Student: The target is an integron protein from Stenotrophomonas ginsengisoli, with this sequence: MTCALTLLAACSSPAAAAPEAQPVWVGEQPDLDACGGLGQISGNGPQAVHAGPGNQHAVIARLQPGTPAWLCDSAGDGQWIGIVHADDPDQDCGVSVAVPTHQPYRGPCRSGWVRATAVQLLAG

The starting binder is a nanobody: QVQLVESGGGSVQAGGSLRLSCAASGYIGLVLYMAWFRQAPGKGDERVAVINLFNGKTNYADSVKGRFTISQDNAKNTVYLQMNSLKPEDTALYYCASLLLQRGELRPSNWGQGTQVTVSS

The predicted pose of the binder on its target:
Amino acid sequence: MTCALTLLAACSSPAAAAPEAQPVWVGEQPDLDACGGLGQISGNGPQAVHAGPGNQHAVIARLQPGTPAWLCDSAGDGQWIGIVHADDPDQDCGVSVAVPTHQPYRGPCRSGWVRATAVQLLAG
Amino acid sequence: QVQLVESGGGSVQAGGSLRLSCAASGYIGLVLYMAWFRQAPGKGDERVAVINLFNGKTNYADSVKGRFTISQDNAKNTVYLQMNSLKPEDTALYYCASLLLQRGELRPSNWGQGTQVTVSS
């Protein structure tokens, strides 16, 4: 951007964009559930959950191996998985049924992004 | 990397049936969705059937509902398309694909080579 020093118009610099949280999306085609399947956190220790798909996004939780997680979204050609999870195993997250439209997750559970290597599918 | 190989295409008279197979090999890990697409001469791709490999739920294009059935055999890592009551307009190159769910939409990630289906009147 080029500014004339005095005068013809106000100049503003573009604000630098901060990395924003990227919501986990749920829902898809009609007759399919809100999330694709149930998995669990895997690996040798706690796995980071990020606010968006990528290491540049803040870590918002750490989950122990074996923690159940619904697999709802993906990014980076499948390298990042958007999950929905709860601390309370009795909490219904509302994602094992169909939703009428695709939308950001807004239910009572937590959502975030893990590396694909940090999660594995459970048998259905 | 998932590798997909289709088979079962061929020629059939209108009203007939065919069964296509899609064998998956390689890394299958987090593949939750498989689909059949078709490309008829002079037309773009049409997604005809989708299956969720985790729970078996399916979705079909209106043009094939009631005539085509997608199914799976997880022990063989194979997905099928049973095509009944075939019509000349079903003539197309049929492909299977694995799908990723991105922003609530199913996006193809790997494709097979395709198998030709020809339905004569």
């Amino acid at each position: 951007m080029t500014c004339a020093l005095t005068l013809l118009a106000a100049c503003s610099s573009p604000a630098a964009a901060a990395p924003e949280a990227q919501p986990v999306w749920v829902g898809e085609q009609p007759d399919l559930d809100a999330c694709g399947g149930l998995g669990q956190i895997s690996g040798n220790g706690p796995q980071a959950v990020h606010a968006g798909p990528g290491n540049q996004h803040a870590v918002i939780a750490r989950l122990q191996p074996g923690t159940p997680a619904w697999l709802c979204d993906s990014a980076g050609d499948g390298q990042w998985i958007g999950i929905v999870h709860a601390d309370d195993p009795d909490q219904d997250c509302g994602v094992s049924v169909a939703v009428p439209t695709h939308q950001p997750y807004r239910g009572p559970c937590r959502s975030g992004w893990v590396r694909a290597t940090a999660v594995q599918l459970l048998a259905g | 990397q998932v590798q997909l190989v289709e088979s079962g295409g061929g020629s059939v008279q209108a009203g007939g049936s065919l069964r296509l197979s899609c064998a998956a090999s390689g890394y299958i890990g987090l593949v939750l969705y498989m689909a059949w697409f078709r490309q008829a001469p002079g037309k773009g791709d049409e997604r005809v059937a989708v299956i969720n490999l985790f729970n078996g739920k399916t979705n079909y294009a209106d043009s094939v509902k009631g005539r085509f059935t997608i199914s799976q055999d997880n022990a063989k890592n194979t997905v099928y398309l049973q095509m009944n009551s075939l019509k000349p307009e079903d003539t197309a190159l049929y492909y299977c694909a694995s799908l990723l769910l991105q922003r609530g939409e199913l996006r193809p990630s790997n494709w097979g080579q395709g198998t030709q289906v020809t339905v004569s009147s």

How does it sit on the target?

Tutor: The structures and outcomes here are all computed predictions, and none is confirmed by experiment. Numbering runs sequentially along each chain, without an antibody scheme.

In the binder's CDR1, Leu30 rests against target Ile81, Ala116, Val119 and Gln120, while binder Leu32 meets target Gly36, Leu71 and Leu121. CDR2 lies along the target's Asp33 and Gly36 to Leu38. CDR3 pairs its backbone with target Ser74 and reaches target Trp25.

Student: Is mutating arginine 103 to glutamine predicted to make the nanobody a weaker binder?

Tutor: No, predicted binding is about unchanged, so the starting design remains the running best. Glutamine keeps arginine's contact with target Trp25 and the backbone hydrogen bond to target Asp73, losing only the bond to target His102. The positive charge appears dispensable.

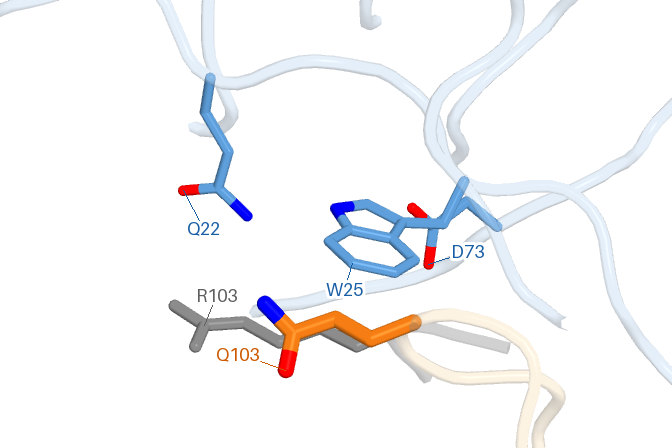
Arginine 103 to glutamine, with the old side chain gray, the new one orange, and target Gln22, Trp25 and Asp73 blue. Dashes in these pictures mark polar contacts in a single prediction; the text counts only contacts that most of the models share.

Student: Would one anticipate poorer predicted binding from asparagine 52 to phenylalanine together with phenylalanine 54 to histidine?

Tutor: Yes, much weaker binding is predicted. Binder Asn52 originally hydrogen-bonds to the backbone of target Gly36, and binder Phe54 lies against target Gly37, Leu38 and Gly124. The variant cannot be placed reliably. A ring at 52 may crowd the target's backbone, but either mutation could be responsible.

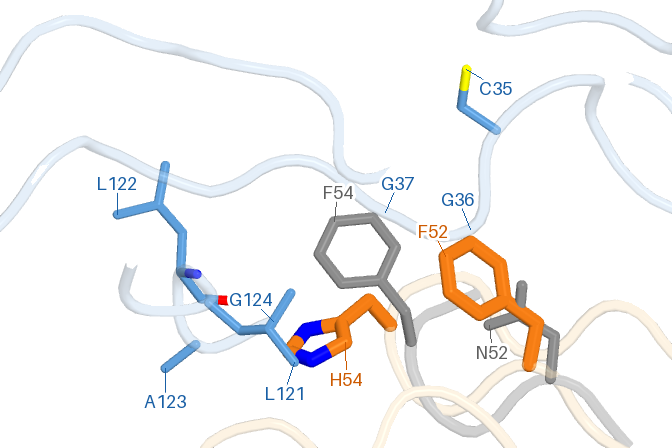
Asparagine 52 to phenylalanine and phenylalanine 54 to histidine, near target Gly36, Gly37 and Gly124.

Student: Is phenylalanine 54 to asparagine an improvement or a regression?

Tutor: Neither; it is predicted to perform on par. The ring's packing gives way to a hydrogen bond with the backbone of target Leu122, which suggests that this position can do without an aromatic group.

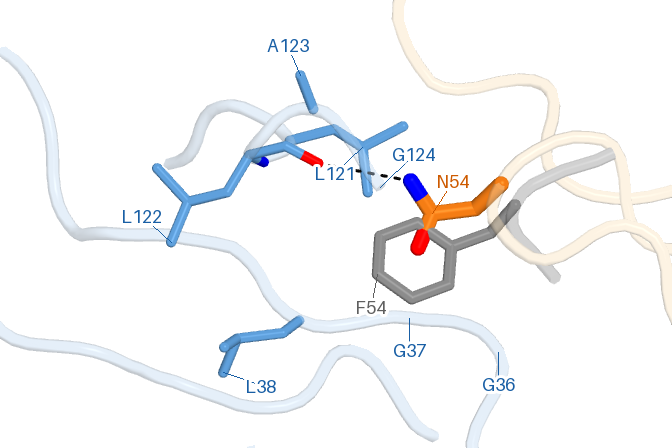
Phenylalanine 54 to asparagine, beside target Gly37, Leu38 and Leu122.

Student: Is leucine 30 to glycine expected to increase affinity?

Tutor: No, a large decrease is expected. Glycine removes the side chain that covers target Ile81, Ala116 and Val119, and the binder's placement becomes uncertain. Shielding that hydrophobic patch from water probably anchors CDR1.

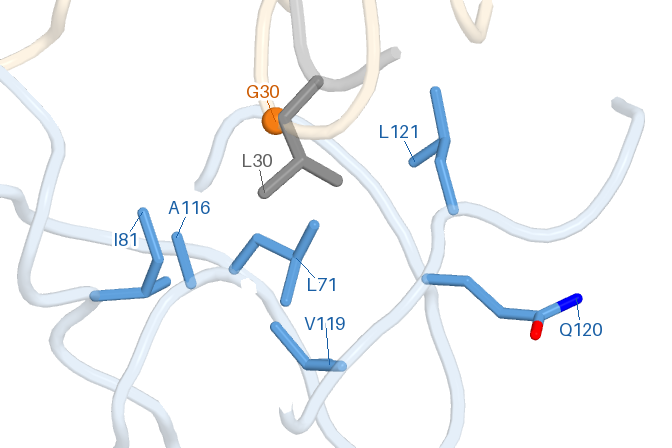
Leucine 30 to glycine, with target Ile81, Ala116 and Val119.

Student: Does leucine 30 to histidine weaken modelled binding?

Tutor: Yes, predicted binding is far weaker, again without a dependable pose. Simply having a sizeable side chain seems insufficient: histidine's flat, polar ring is probably a poor substitute for leucine among these greasy target residues.

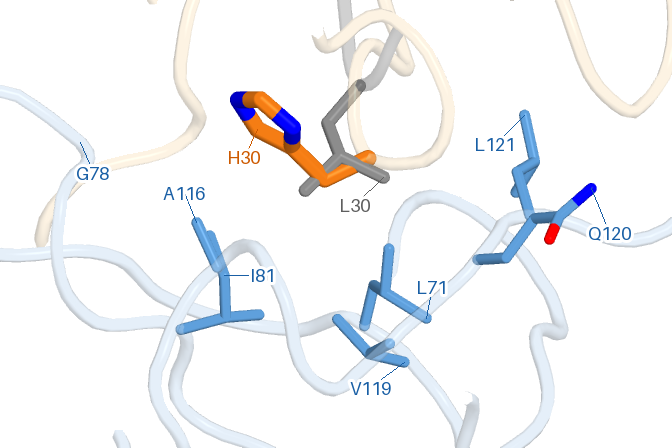
Leucine 30 to histidine, among target Leu71, Ile81 and Val119.

Student: Would glutamine 102 to asparagine be expected to bind less well than the running best?

Tutor: No, comparable binding is expected. Both side chains only graze the target around Asp73 and Ser74. Binder Leu101 gains contact with target Asp73, while binder Arg103 loses its bond to target His102, apparently an even exchange.

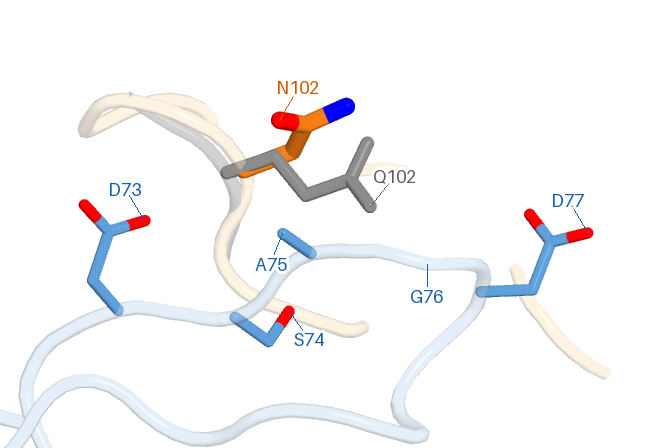
Glutamine 102 to asparagine, alongside target Asp73, Ser74 and Ala75.

Student: For computed binding, is glycine 104 to phenylalanine an improvement or a regression?

Tutor: A large predicted regression. The glycine sits in light contact with target Trp25, Gly27, Glu28 and His102, and no trustworthy arrangement emerges for the variant. There may be no room for a ring, or the loop may need a backbone shape that glycine adopts most easily.

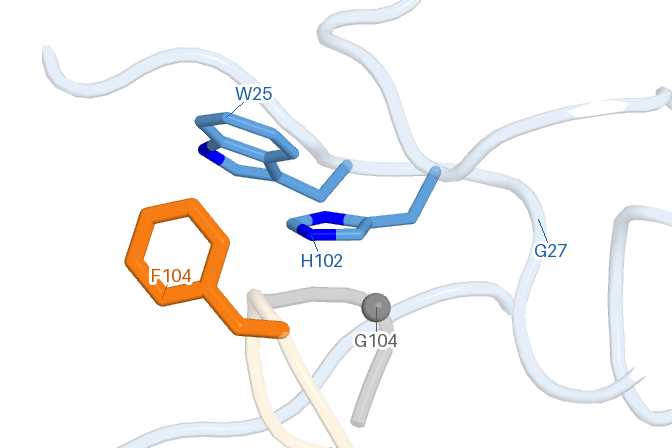
Glycine 104 to phenylalanine, laid onto the earlier design's pose, with target Trp25, Gly27 and His102.

Student: Is leucine 32 to proline, combined with glycine 104 to aspartate, expected to raise affinity?

Tutor: No, a steep fall is expected, and the pose is uncertain. Proline could distort CDR1 and disrupt the hydrophobic contact with target Leu71 and Leu121. Aspartate adds bulk and negative charge near target Glu28. This trial cannot separate the two effects.

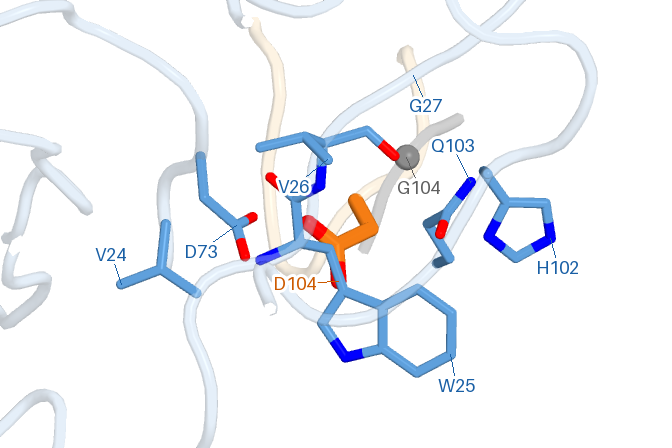
Glycine 104 to aspartate, laid onto the earlier design's pose, near target Trp25, Asp73 and His102.

Student: Are leucine 101 to asparagine and glutamine 102 to glutamate together predicted to make a weaker binder?

Tutor: No, a stronger one is predicted, and it becomes the running best. Binder Asn101 retains the backbone bonds to target Ser74 and adds hydrogen bonds to target Glu28 and the backbone of Cys72, which leucine's side chain cannot make. Binder Glu102 settles against target Ser74, though close to the like charge of target Asp77. The new bonds plausibly explain the gain, but the credit belongs to the pair.

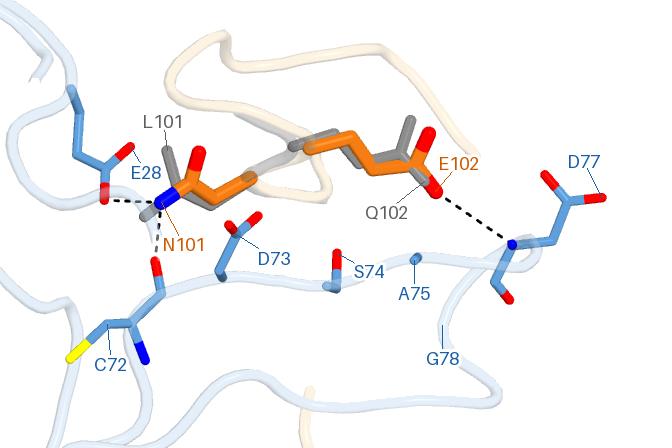
Leucine 101 to asparagine and glutamine 102 to glutamate, with target Glu28, Cys72, Ser74 and Asp77.

Student: With that pair carried forward, would one anticipate a drop in predicted binding from leucine 106 to valine?

Tutor: Yes, far weaker binding is predicted. Leucine only brushes target Glu28, Gln29 and Leu32, whereas valine sits more firmly against the first two. Binder Tyr33 and Asn59 also gain contacts, while binder Arg47 loses its packing with target Gln29. These changes do not explain so large a drop.

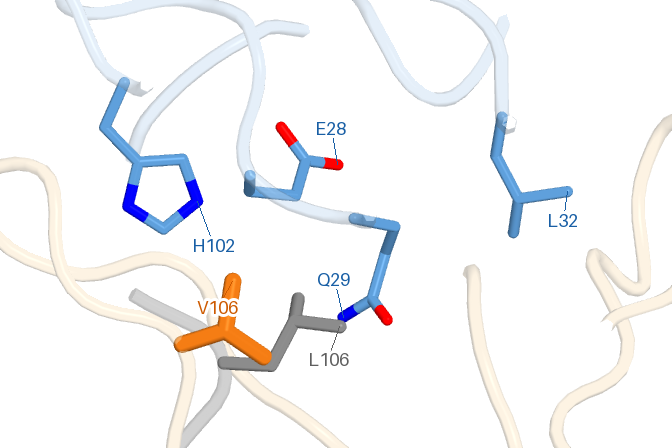
Leucine 106 to valine, beside target Glu28, Gln29 and Leu32.

Student: Is leucine 106 to tyrosine an improvement or a regression over the running best?

Tutor: Neither; modelled binding is on par, so leucine stays. Tyrosine lies against target Glu28, Gln29 and Leu32 and hydrogen-bonds to that glutamate. However, binder Tyr33 loses its packing with target Gly36, and binder Arg47 lets go of target Gln29, perhaps cancelling the benefit.

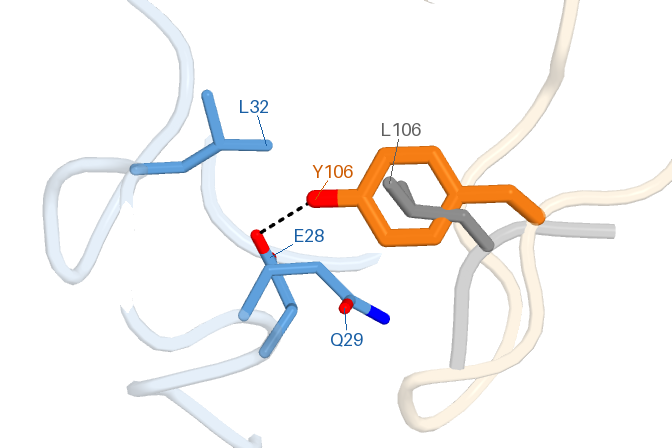
Leucine 106 to tyrosine, beside target Glu28, Gln29 and Leu32.

Student: Is asparagine 55 to histidine expected to increase affinity?

Tutor: No, little change is expected. Histidine preserves the hydrogen bond to target Asp33 and adds packing there. Binder Gly104 gains a backbone bond to target His102, but binder Tyr33 and Arg47 lose contacts, so the changes seem to balance.

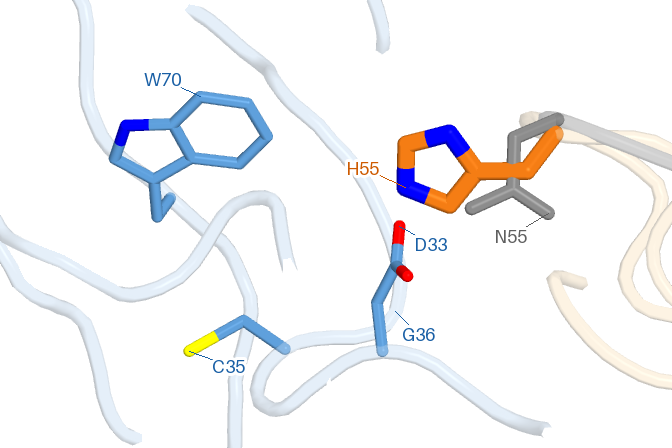
Asparagine 55 to histidine, near target Asp33, Gly36 and Trp70.

Student: Is glycine 104 to leucine predicted to make this a weaker binder?

Tutor: Yes, much weaker in the prediction, which cannot settle where the binder sits. Every variant tried with a side chain here fares badly, consistent with tight space beside target Trp25, Gly27 and His102, or with a need for glycine's flexibility.

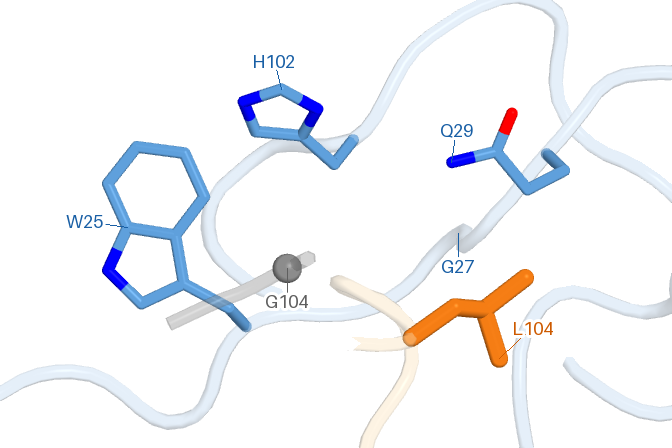
Glycine 104 to leucine, laid onto the earlier design's pose, with target Trp25, Gly27 and His102.

Student: Would asparagine 52 to threonine be expected to bind less well?

Tutor: No, better binding is expected, and the mutation joins the running best. Threonine rests against target Gly36 instead of hydrogen-bonding to its backbone, and binder Tyr33 now bonds there. Binder Leu32 gains packing with target Leu71, as does binder Phe54 with target Leu122. A compact side chain may let its neighbours fit more closely.

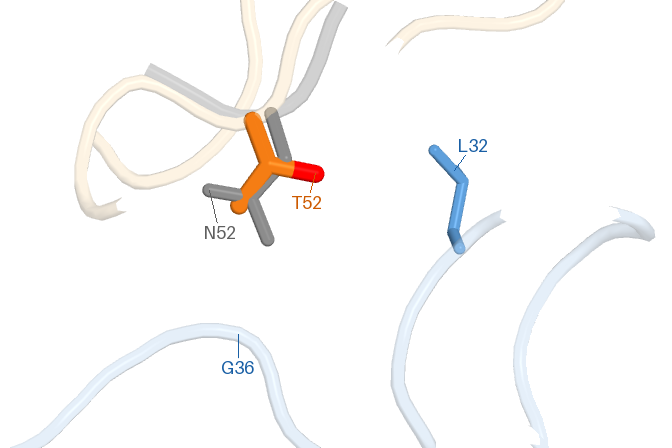
Asparagine 52 to threonine, with target Leu32 and Gly36.

Student: Is phenylalanine 54 to tyrosine a step forward or back in predicted binding?

Tutor: Neither; it is computed to be on par, and phenylalanine stays. The ring still covers target Gly37, Leu38, Ala123 and Gly124, though no longer Leu122. The added hydroxyl finds no hydrogen-bond partner on the target, and the position again looks tolerant.

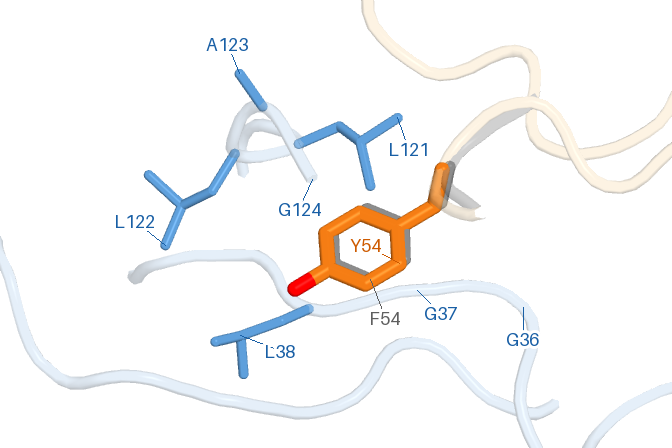
Phenylalanine 54 to tyrosine, alongside target Gly37, Leu38, Ala123 and Gly124.

Student: Are valine 50 to phenylalanine and leucine 100 to threonine together expected to increase affinity?

Tutor: No, a large decrease is expected. Phenylalanine makes fuller contact with target Leu32 than valine does, but threonine gives up leucine's packing against target Asp77 and Gly78 and only skims Ser74. Binder Leu32, Asn59 and Arg103 lose contacts too. Added bulk at 50, lost bulk at 100, or both may unsettle the interface.

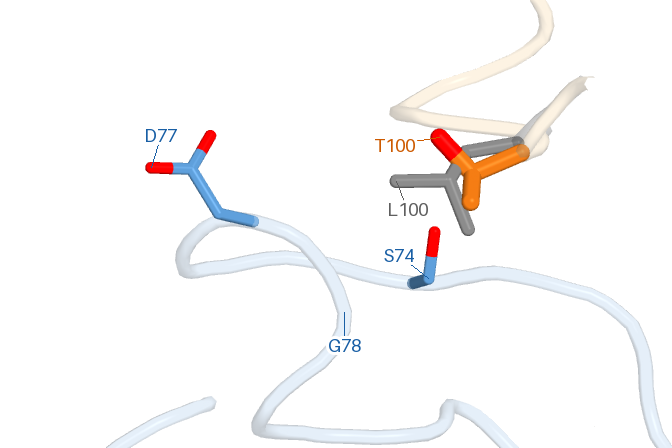
Leucine 100 to threonine, near target Ser74, Asp77 and Gly78.

Student: Does leucine 106 to tyrosine weaken modelled binding now that the binder carries Thr52?

Tutor: No, predicted binding is stronger, and the mutation is kept. Where leucine leans on target Gln29, tyrosine lies against target Leu32 and hydrogen-bonds to the backbones of target Leu32 and Ala34. Binder Tyr33 adds bonds to the backbones of target Asp33 and Ala34, and binder Val50 meets target Leu32, although binder Phe54 leaves target Leu122 to Gly124.

Only Thr52 distinguishes this from the earlier, neutral tyrosine trial, so it may permit a fit that the tyrosine can exploit.

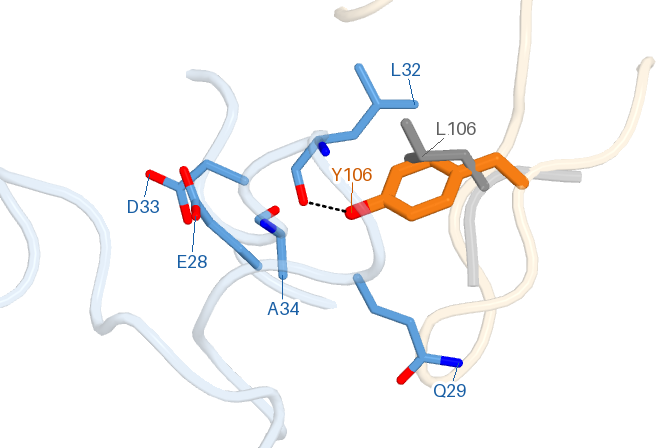
Leucine 106 to tyrosine, with target Gln29, Leu32, Asp33 and Ala34.

Student: Which design is best overall?

Tutor: The one combining asparagine 52 to threonine, leucine 101 to asparagine, glutamine 102 to glutamate and leucine 106 to tyrosine. It is predicted to bind far better than the start, with a confidently modelled interface. Its sequence is: QVQLVESGGGSVQAGGSLRLSCAASGYIGLVLYMAWFRQAPGKGDERVAVITLFNGKTNYADSVKGRFTISQDNAKNTVYLQMNSLKPEDTALYYCASLLNERGEYRPSNWGQGTQVTVSS

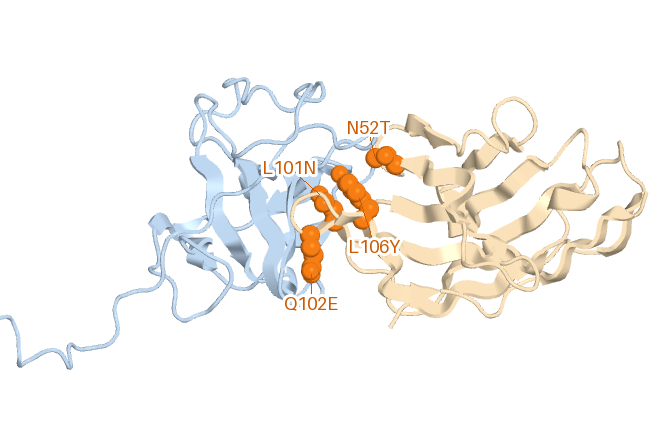
The whole final complex, with the target pale blue, the binder pale orange and the side chains that differ from the start as orange spheres.

Student: What does this target want from a binder?

Tutor: The predictions favor hydrophobic cover from binder Leu30, and probably Leu32, over target Leu71, Ile81, Val119 and Leu121. They also favor hydrogen bonds to exposed target backbone: binder Tyr33 and Tyr106 engage the stretch from target Leu32 to Gly36 when compact Thr52 is present, and binder Asn101, paired with Glu102, engages target Cys72 and Ser74.

Binder positions 54, 55 and 103 tolerate the single mutations tried. The predictions favor keeping glycine at 104 and avoiding glycine or histidine at 30 and valine at 106. Proline at 32, phenylalanine at 50 or 52 and threonine at 100 also warrant caution, though each appears only alongside another mutation.